# Reading an antibody interface on a copper chaperone

The target is a copper chaperone from Chitinophagaceae, and the sequence used here may be a single domain of the protein.

Target sequence: MEILVFKTNLINTDHINHVKPVLNLHPLIIEWNVDLHDCDKILRVVAENIPAVEVEKILYDAGYVCEALK

The binding site centres on a loop running from His26 to Ile29. Around it lie the helical residues Val22, Asn24, Leu25 and Glu54, a strand from Ile30 to Trp32, the N-terminal Met1, and another loop from Glu48 to Pro51. The binder is an antibody Fv.

Starting design: VH: EVQLVESGGGLVQPGGSLRLSCAASGFTFSLNLMVWVRQAPGKGLEWVAFIWPGESDKYYADTMKGRFTISRDNSKNTLYLQMNSLRAEDTAVYYCTRIRGQGDNEDVWGQGTLVTVSS VL: DIQMTQSPSSLSASVGDRVTITCSASSSVSVIYWYQQKPGKSPKPWIYRTSNLESGVPSRFSGSGSGTDFTLTISSLQPEDFATYYCQHLSYTSMTFGQGTKVEIK

Co-folded model of the target and the binder:
Amino acid sequence: MEILVFKTNLINTDHINHVKPVLNLHPLIIEWNVDLHDCDKILRVVAENIPAVEVEKILYDAGYVCEALK
Amino acid sequence: EVQLVESGGGLVQPGGSLRLSCAASGFTFSLNLMVWVRQAPGKGLEWVAFIWPGESDKYYADTMKGRFTISRDNSKNTLYLQMNSLRAEDTAVYYCTRIRGQGDNEDVWGQGTLVTVSS
Amino acid sequence: DIQMTQSPSSLSASVGDRVTITCSASSSVSVIYWYQQKPGKSPKPWIYRTSNLESGVPSRFSGSGSGTDFTLTISSLQPEDFATYYCQHLSYTSMTFGQGTKVEIK
């Protein structure tokens, strides 16, 4: 089980609600959250062996920027 | 209300081809990982292939590579399995399944469609 | 690819017995899934992410384990528990089932 961390432009709850269905339906994503108080709008994803680029693609397909950290 | 219905099974001779279909209803098909699993008579469950949301990211069990092609048409809520160069050992019930994500969206299985490969 | 090996392949037990089925992975995995299948029926999801019971699964069932070794336990076997149980692992590129454990009531 891995923790993946991303910088995003998910700036409010409407954006979070927009990506929620696709993240919640992913069978390898165990849990996730967005820190709206962080200036980088950090998305944290707990998952079983998913490539970071797949999470980035999910957000890009929804119209958002997503860049893996560290 | 959530349903998966397989069709296209039947009797086919070795070397022949079949295309299986799986009609989905009651959920957002385009956002789900979709899977074909088979079970030969009296045997266990065997993964055949799966396809991620989006129509190009797909993977196959080693024994199926080159002969079977999984595909999906998200506009028709339909999953497909094209089976070519069929052999007797491909005789099985083929199940379509939707894999659970987070929350209350448990796996859903169809009732299966029988493929018999026999002279 | 990860291989899943179940033990035993079959067992026979009396109503009220405690039954344990094991599932061993060829390398470390984070979580596994269990399915119940009765003759002539599609498999039913039974336990998800190692230890969580699916809706409608009786509380006499439990799942546990980590790394390579996982178990499904029935605390007091009932006649309706007669079935074959499969463990399963999902990765981004593959899905693997154990070969199944058939549970018979004496």

Numbering is sequential along each chain and follows no antibody scheme. Binder residues carry the label VH or VL, and all others belong to the target. Every structure and effect described here is a computed prediction, and real binding may differ. Each round tests one replacement against the baseline, the best design up to that point.

## 1. VL S30Y

Is VL S30Y predicted to improve binding, or is it a liability? It is a liability, and the starting design remains the baseline.

In CDR-L1, VL Ser30 hydrogen-bonds to the backbone of Met1 and rests against Met1 and Glu48. Tyrosine still touches Met1, reaches Ile30 and makes a backbone hydrogen bond to Glu48, but the bond to Met1 is gone. A hydroxyl close to the main chain probably suits this spot better than one at the end of a large ring.

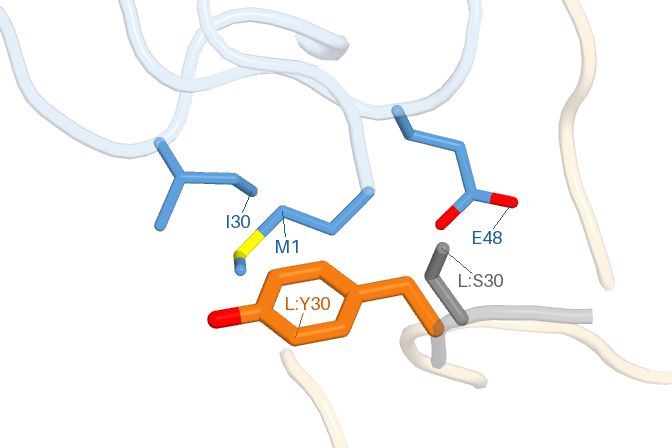
VL S30Y beside Met1, Ile30 and Glu48, with the old side chain in gray, the new one in orange and target residues in blue. Throughout, dashed lines are the polar contacts of just the one model drawn; only those that persist from model to model count as bonds in the text.

## 2. VH G101P

Does VH G101P leave predicted binding unchanged? No, binding goes down.

VH Gly101, in CDR-H3, only grazes the stretch from Asn24 to Pro27. Proline packs against Leu25, His26 and Pro27, and VL Ser30 gains a hydrogen bond to Glu48. Next door, however, VH Gln102 loses its backbone-to-backbone hydrogen bond with Asn24 and its packing on Ile30. Proline restricts the main chain, so the added contact may come at the cost of the loop's shape.

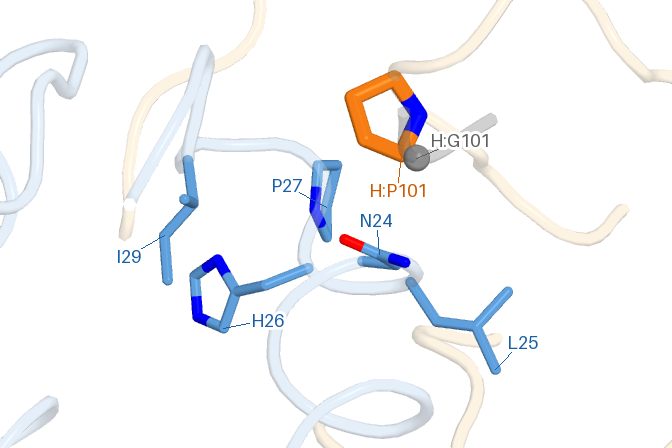
VH G101P with target residues Asn24, Leu25, His26, Pro27 and Ile29.

## 3. VL H89W

Does VL H89W leave the modelled affinity intact? Yes, affinity is about the same, and the baseline stays.

VL His89, in CDR-L3, hydrogen-bonds to Glu48, and tryptophan does likewise, while VL Ser30 adds a backbone bond to the same glutamate. Both rings carry an NH that can donate to a carboxylate, which may be why they are interchangeable here.

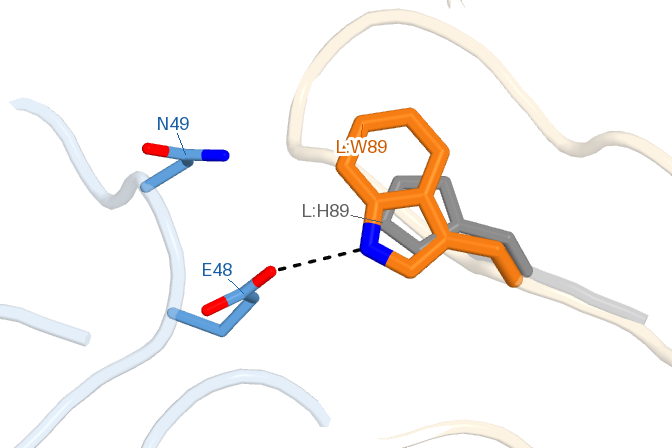
VL H89W near target residues Glu48 and Asn49.

## 4. VL L90Y

Is the VL L90Y variant expected to bind more tightly than the baseline? No, less tightly.

Leucine and tyrosine at this CDR-L3 position both pack against Pro27 and Leu28, so the losses lie elsewhere. VL Ser30 no longer packs on Met1, VL Arg49 loses its hydrogen bond to the Ile29 backbone, and VL His89 loses its bond to Glu48. The larger ring seems to reach the same hydrophobic patch while nudging its neighbours out of place.

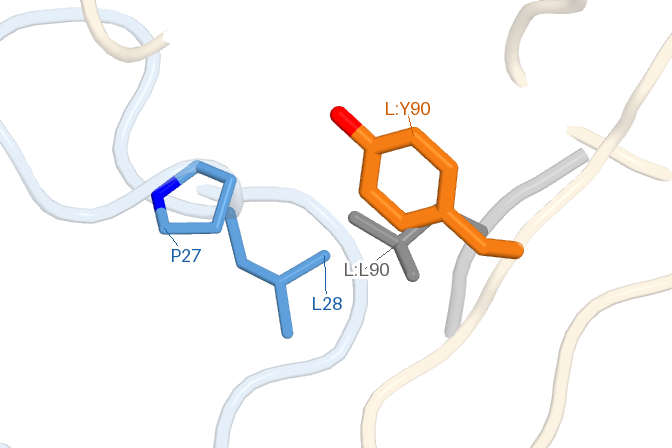
VL L90Y against target residues Pro27 and Leu28.

## 5. VH G101I

Does VH G101I confer improved recognition of the target in the model? No, recognition worsens greatly.

Where glycine lightly brushes Asn24 through Pro27, isoleucine yields no reliable arrangement of the complex, so there are no new contacts to read. Together with the proline result, this suggests that CDR-H3 needs either the small size of glycine or its freedom to adopt unusual backbone angles.

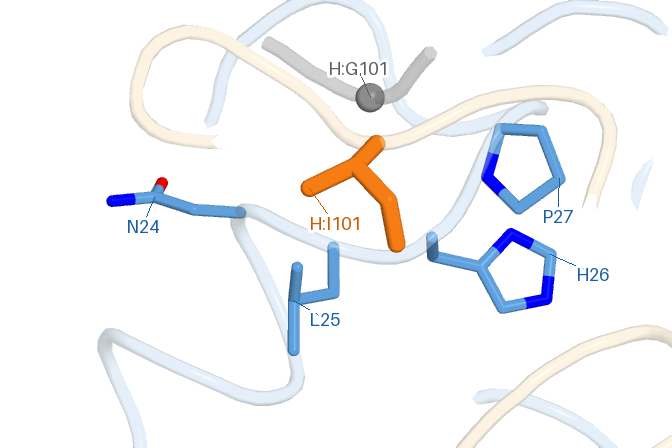
VH G101I with the target stretch from Asn24 to Pro27.

## 6. VH L33K

If VH L33K were made, would predicted binding suffer? Yes, severely.

VH Leu33, in CDR-H1, lies against Pro27. With lysine there, the model cannot place the antibody on the target with confidence. A plausible reason is that a charged group near a nonpolar proline ring gives up water without finding a partner in return.

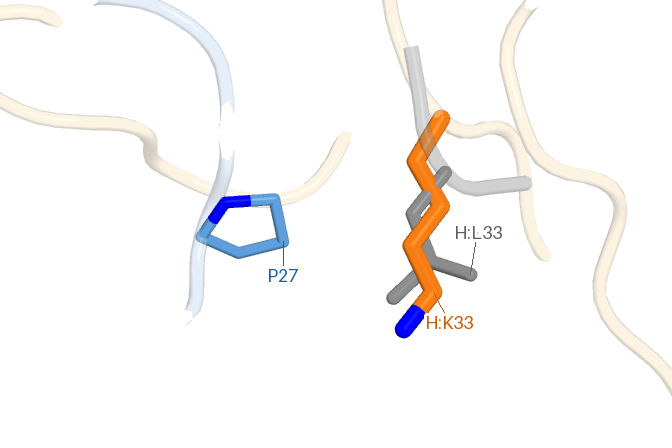
VH L33K beside target residue Pro27.

## 7. VL S30T

Is VL S30T expected to help binding, or to hinder it? Neither; it is neutral, and serine stays.

Threonine preserves the bond to the Met1 backbone and the packing on Met1 and Glu48. It adds hydrogen bonds to Glu48 through both backbone and side chain, and VL Arg49 gains one to the Ile30 backbone. This fits the idea that a small hydroxyl-bearing residue suits the position. Extra hydrogen bonds need not bring a gain, since exposed polar groups already have water as a partner.

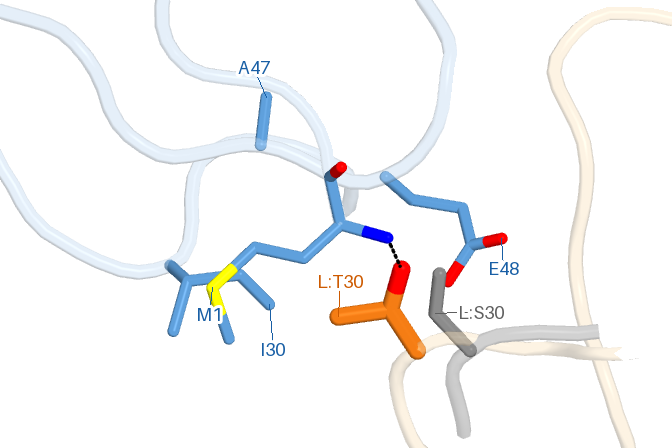
VL S30T among target residues Met1, Ile30, Ala47 and Glu48.

## 8. VH L33S

Does VH L33S leave computed binding unchanged? No, it goes down.

Serine still touches Pro27, as leucine does, and VH Asn105 picks up contact with Leu25. Yet serine offers much less nonpolar surface, and it may give less support to the surrounding binder loops. It costs less than lysine, as we might expect if the position dislikes polarity and especially charge.

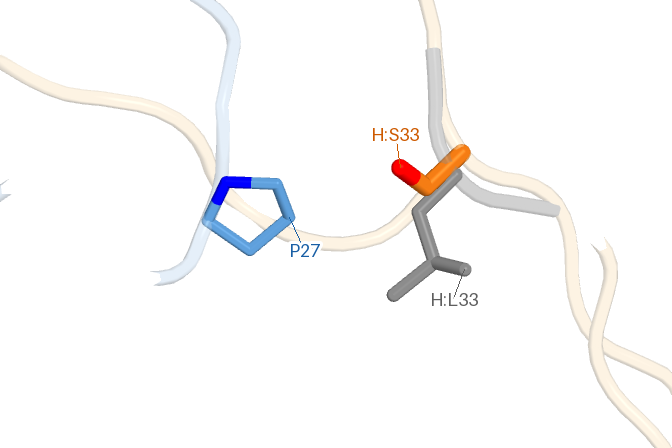
VH L33S next to target residue Pro27.

## 9. VH L33D

Is predicted affinity intact after VH L33D? No, it drops sharply.

Exchanging the leucine on Pro27 for aspartate leaves no trustworthy model of the bound state. Positive and negative charges now both fare very badly here, and a small polar residue plainly loses ground. The simplest inference is that the position favors a hydrophobic side chain.

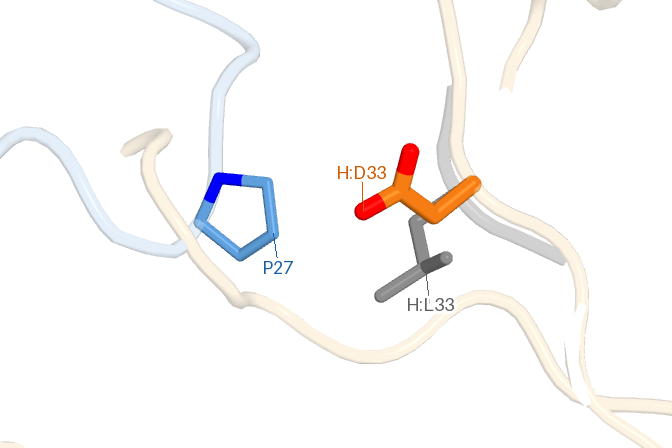
VH L33D near target residue Pro27, with the variant laid onto the earlier design's pose.

## 10. VL S91L

Does the VL S91L variant bind more tightly than the baseline in the model? No, about as tightly, so it is set aside.

VL Ser91, in CDR-L3, scarcely reaches Leu28. Leucine comes near Glu48 and Asn49 as well, but settles against none of them. Meanwhile, VL Ser30 trades its packing on Glu48 for hydrogen bonds. Added hydrophobic bulk apparently offers little without a surface to lie on.

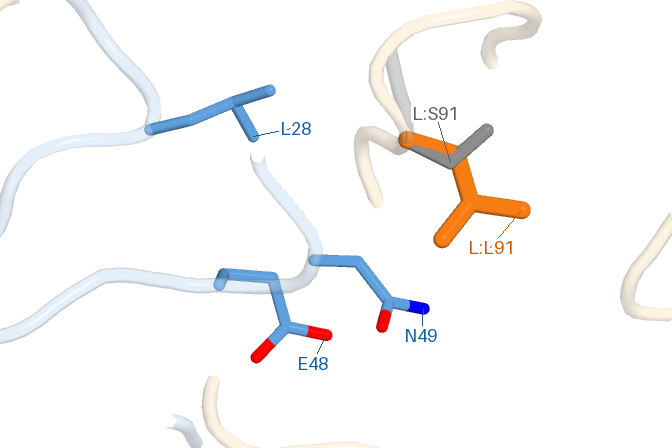
VL S91L near target residues Leu28, Glu48 and Asn49.

## 11. VH D57E

Is VH D57E predicted to improve recognition of the target? No; recognition is essentially unaffected, and the baseline holds.

VH Asp57, in CDR-H2, sits close to Glu54, putting like charges together. Glutamate makes no lasting contact with the target, and VL Ser30 again switches from packing on Glu48 to hydrogen bonding with it. Separating the charges brings no evident benefit, perhaps because water already screens them.

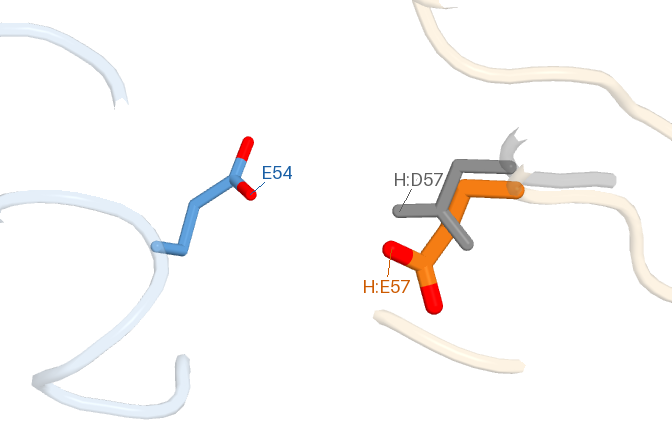
VH D57E and target residue Glu54.

## 12. VL V31I

With VL V31I, would binding be expected to suffer? No, it would actually improve, and this variant becomes the baseline.

In CDR-L1, valine skims Met1 and Glu48, whereas isoleucine skims Pro27 and Glu48. VL Arg49 gains a hydrogen bond to the Pro27 backbone, VL Ser30 exchanges packing on Glu48 for hydrogen bonds, and VH Gln102 stops packing on Ile30. The same VL Ser30 switch occurs in neutral rounds, so it is unlikely to explain the gain alone. The extra carbon may subtly reseat the light chain, but the contacts do not settle the cause.

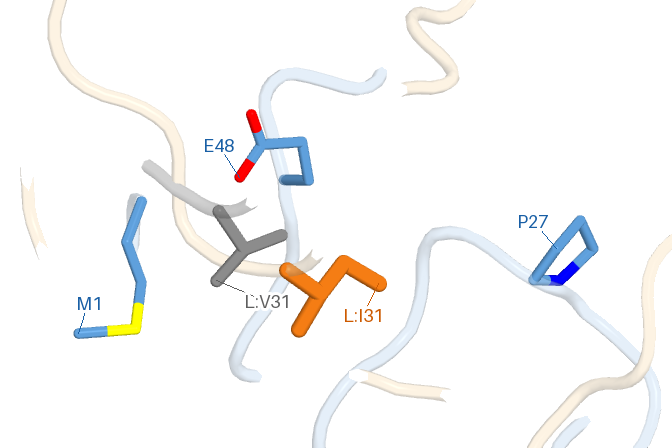
VL V31I near target residues Met1, Pro27 and Glu48.

## 13. VL Y92S

Does VL Y92S improve modelled binding, or is it a liability? It is a major liability.

VL Tyr92, in CDR-L3, spreads across Leu28, Pro51 and Glu54. Serine makes only glancing contact with Leu28, Asn49 and Glu54. VH Leu31 gains packing on Pro21 and VH Asp57 moves away from Glu54, but neither compensates. Since serine also has a hydroxyl, the likely loss is the aromatic ring, which is broad enough to span the leucine and the proline.

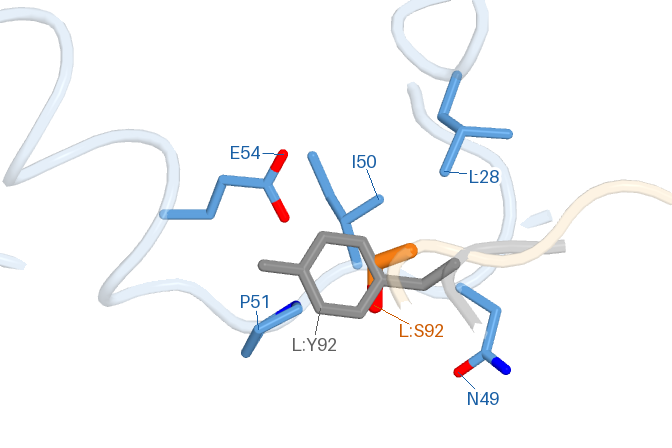
VL Y92S with target residues Leu28, Asn49, Ile50, Pro51 and Glu54.

## 14. VH D107G

Does VH D107G leave predicted binding as it is? No, binding goes up, and the replacement joins VL V31I in the baseline.

Neither aspartate nor glycine at this CDR-H3 position keeps contact with the target, so the effect appears indirect. VH Asn105 now packs on Leu25 and hydrogen-bonds to its backbone, and VH Gln102 gains a bond to the Ile29 backbone. In exchange, VH Leu31 leaves Val22, VH Leu33 leaves Pro27, and VL Arg49 releases the Pro27 backbone. Added flexibility or the removal of a charge may let CDR-H3 settle against the target's exposed main chain.

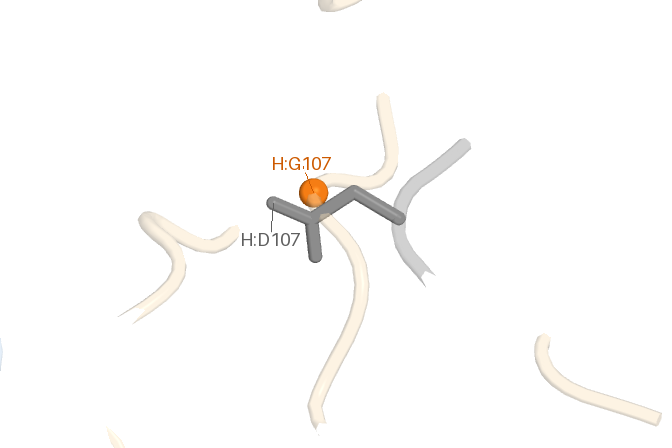
VH D107G, with no target residue close enough to be drawn.

## 15. VH Q102L

Does VH Q102L leave the expected affinity intact? Yes, it is about the same, and glutamine stays.

In CDR-H3, VH Gln102 hydrogen-bonds to the backbones of Ile29 and Ile30. Leucine cannot make those bonds and packs on both isoleucines instead. Either residue rests on Asn24 and keeps the backbone-to-backbone bond with it. Hydrophobic contact seems to substitute evenly for polar contact, with the main chain holding the loop in place.

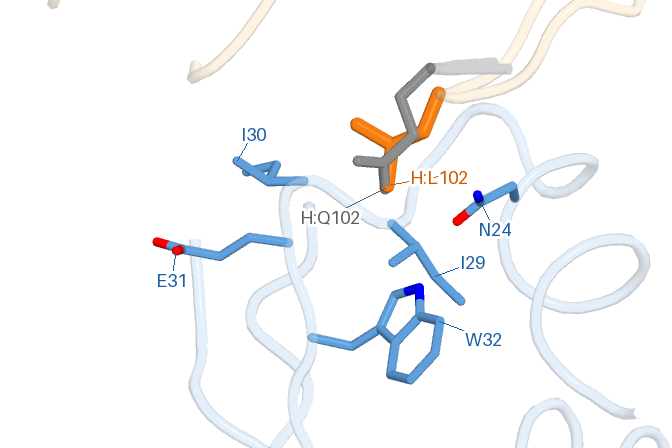
VH Q102L with target residues Asn24, Ile29, Ile30, Glu31 and Trp32.

## 16. VH G54L

Is the VH G54L variant predicted to bind more tightly than the baseline? No, just about as tightly, and it is not carried forward.

VH Gly54, in CDR-H2, has no consistent contact with the target, and leucine only brushes the target's Lys57. Unlike VH Gly101, this glycine can give way to a bulky residue, probably because it lies at the rim with room to spare.

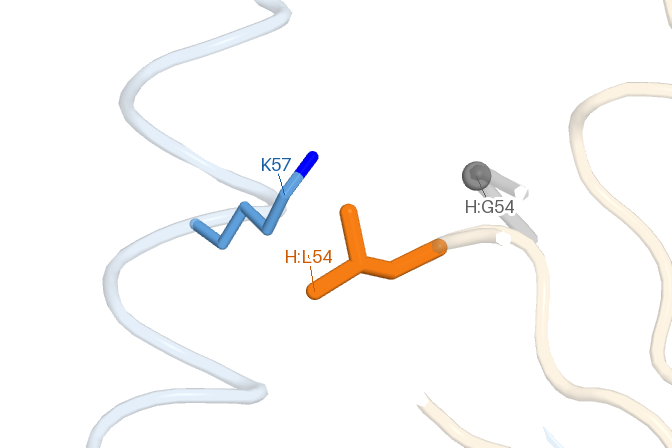
VH G54L near target residue Lys57.

## 17. VH D57S

Does VH D57S confer better recognition in the model? No; recognition is unaffected, and aspartate remains.

Serine removes the negative charge beside Glu54 and makes no persistent contact of its own. As with glutamate, ending the close approach of like charges changes little, suggesting that the repulsion is weak.

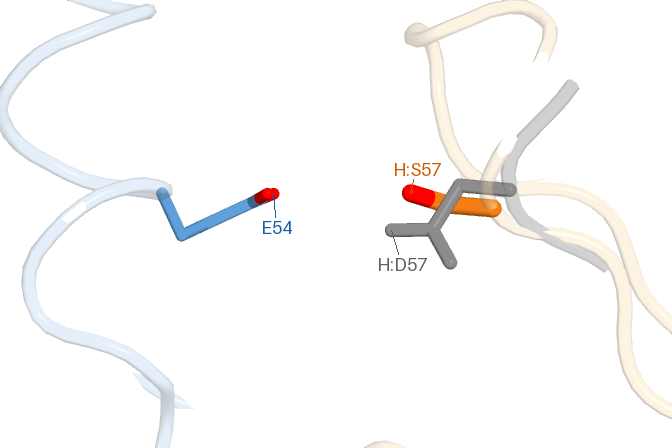
VH D57S and target residue Glu54.

## 18. VL I31V

If VL I31V were made, would computed binding suffer? No, it would hold steady, and the baseline keeps isoleucine.

Isoleucine lightly touches Pro27 and Glu48, while the restored valine packs on Ile30. This reverses round 12 without erasing a measurable part of the predicted gain, but VH D107G is now present. The earlier advantage of isoleucine may therefore depend on how the rest of the interface sits.

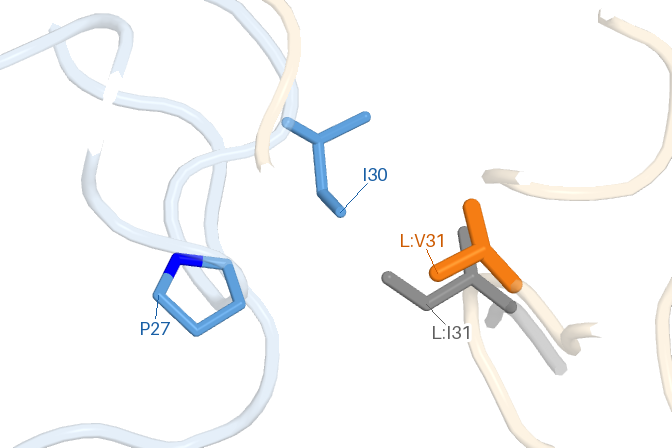
VL I31V near target residues Pro27 and Ile30.

## What this target asks of a binder

The best design overall carries VL V31I and VH D107G. It is predicted to bind far better than the starting design, although confidence in its modelled interface is only moderate.

Final design: VH: EVQLVESGGGLVQPGGSLRLSCAASGFTFSLNLMVWVRQAPGKGLEWVAFIWPGESDKYYADTMKGRFTISRDNSKNTLYLQMNSLRAEDTAVYYCTRIRGQGDNEGVWGQGTLVTVSS VL: DIQMTQSPSSLSASVGDRVTITCSASSSVSIIYWYQQKPGKSPKPWIYRTSNLESGVPSRFSGSGSGTDFTLTISSLQPEDFATYYCQHLSYTSMTFGQGTKVEIK

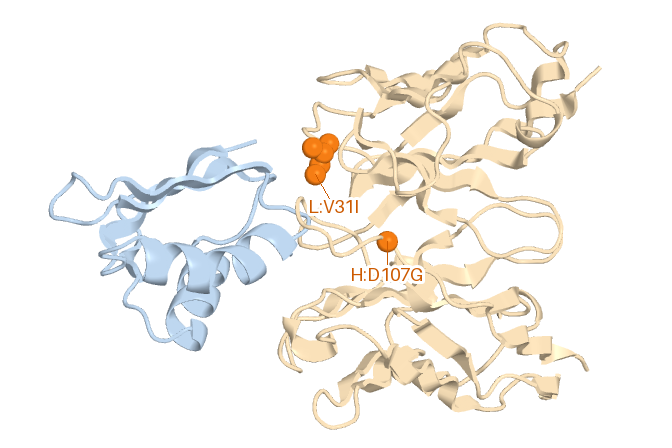
The whole final complex, with the target in pale blue, the binder in pale orange and the side chains that differ from the start as orange spheres.

The predictions favor hydrophobic and aromatic cover around Pro27 and Leu28. VL Leu90 fits there better than tyrosine, and VL Tyr92 appears to need its ring to span Leu28, Pro51 and Glu54. VH Trp52 and VH Ile99 also pack on Pro27, and VH Leu31 on Leu25, though none of these is varied. VH position 33 prefers leucine to the polar alternatives tried, even though its contact with Pro27 is absent from the final model.

Around that patch, the models favor hydrogen bonds to the target's main chain: VH Gln102 and VH Gly103 with Asn24, VH Asn105 with Leu25, and both VH Gln102 and VL Arg49 with Ile29 and Ile30. Glycines at VH positions 101 and 107 seem to help CDR-H3 make this fit. Near Glu48, serine or threonine suits VL position 30. There is latitude for leucine at VH position 102, either valine or isoleucine at VL position 31 once VH Gly107 is present, and the replacements tried at VH positions 54 and 57 and VL positions 89 and 91.

Above all, the predictions argue against charge at VH position 33, a bulky or rigid residue at VH position 101, and shrinking VL Tyr92 to serine. They also disfavor tyrosine at VL positions 30 and 90, where a larger side chain touches the target but accompanies the loss of existing hydrogen bonds.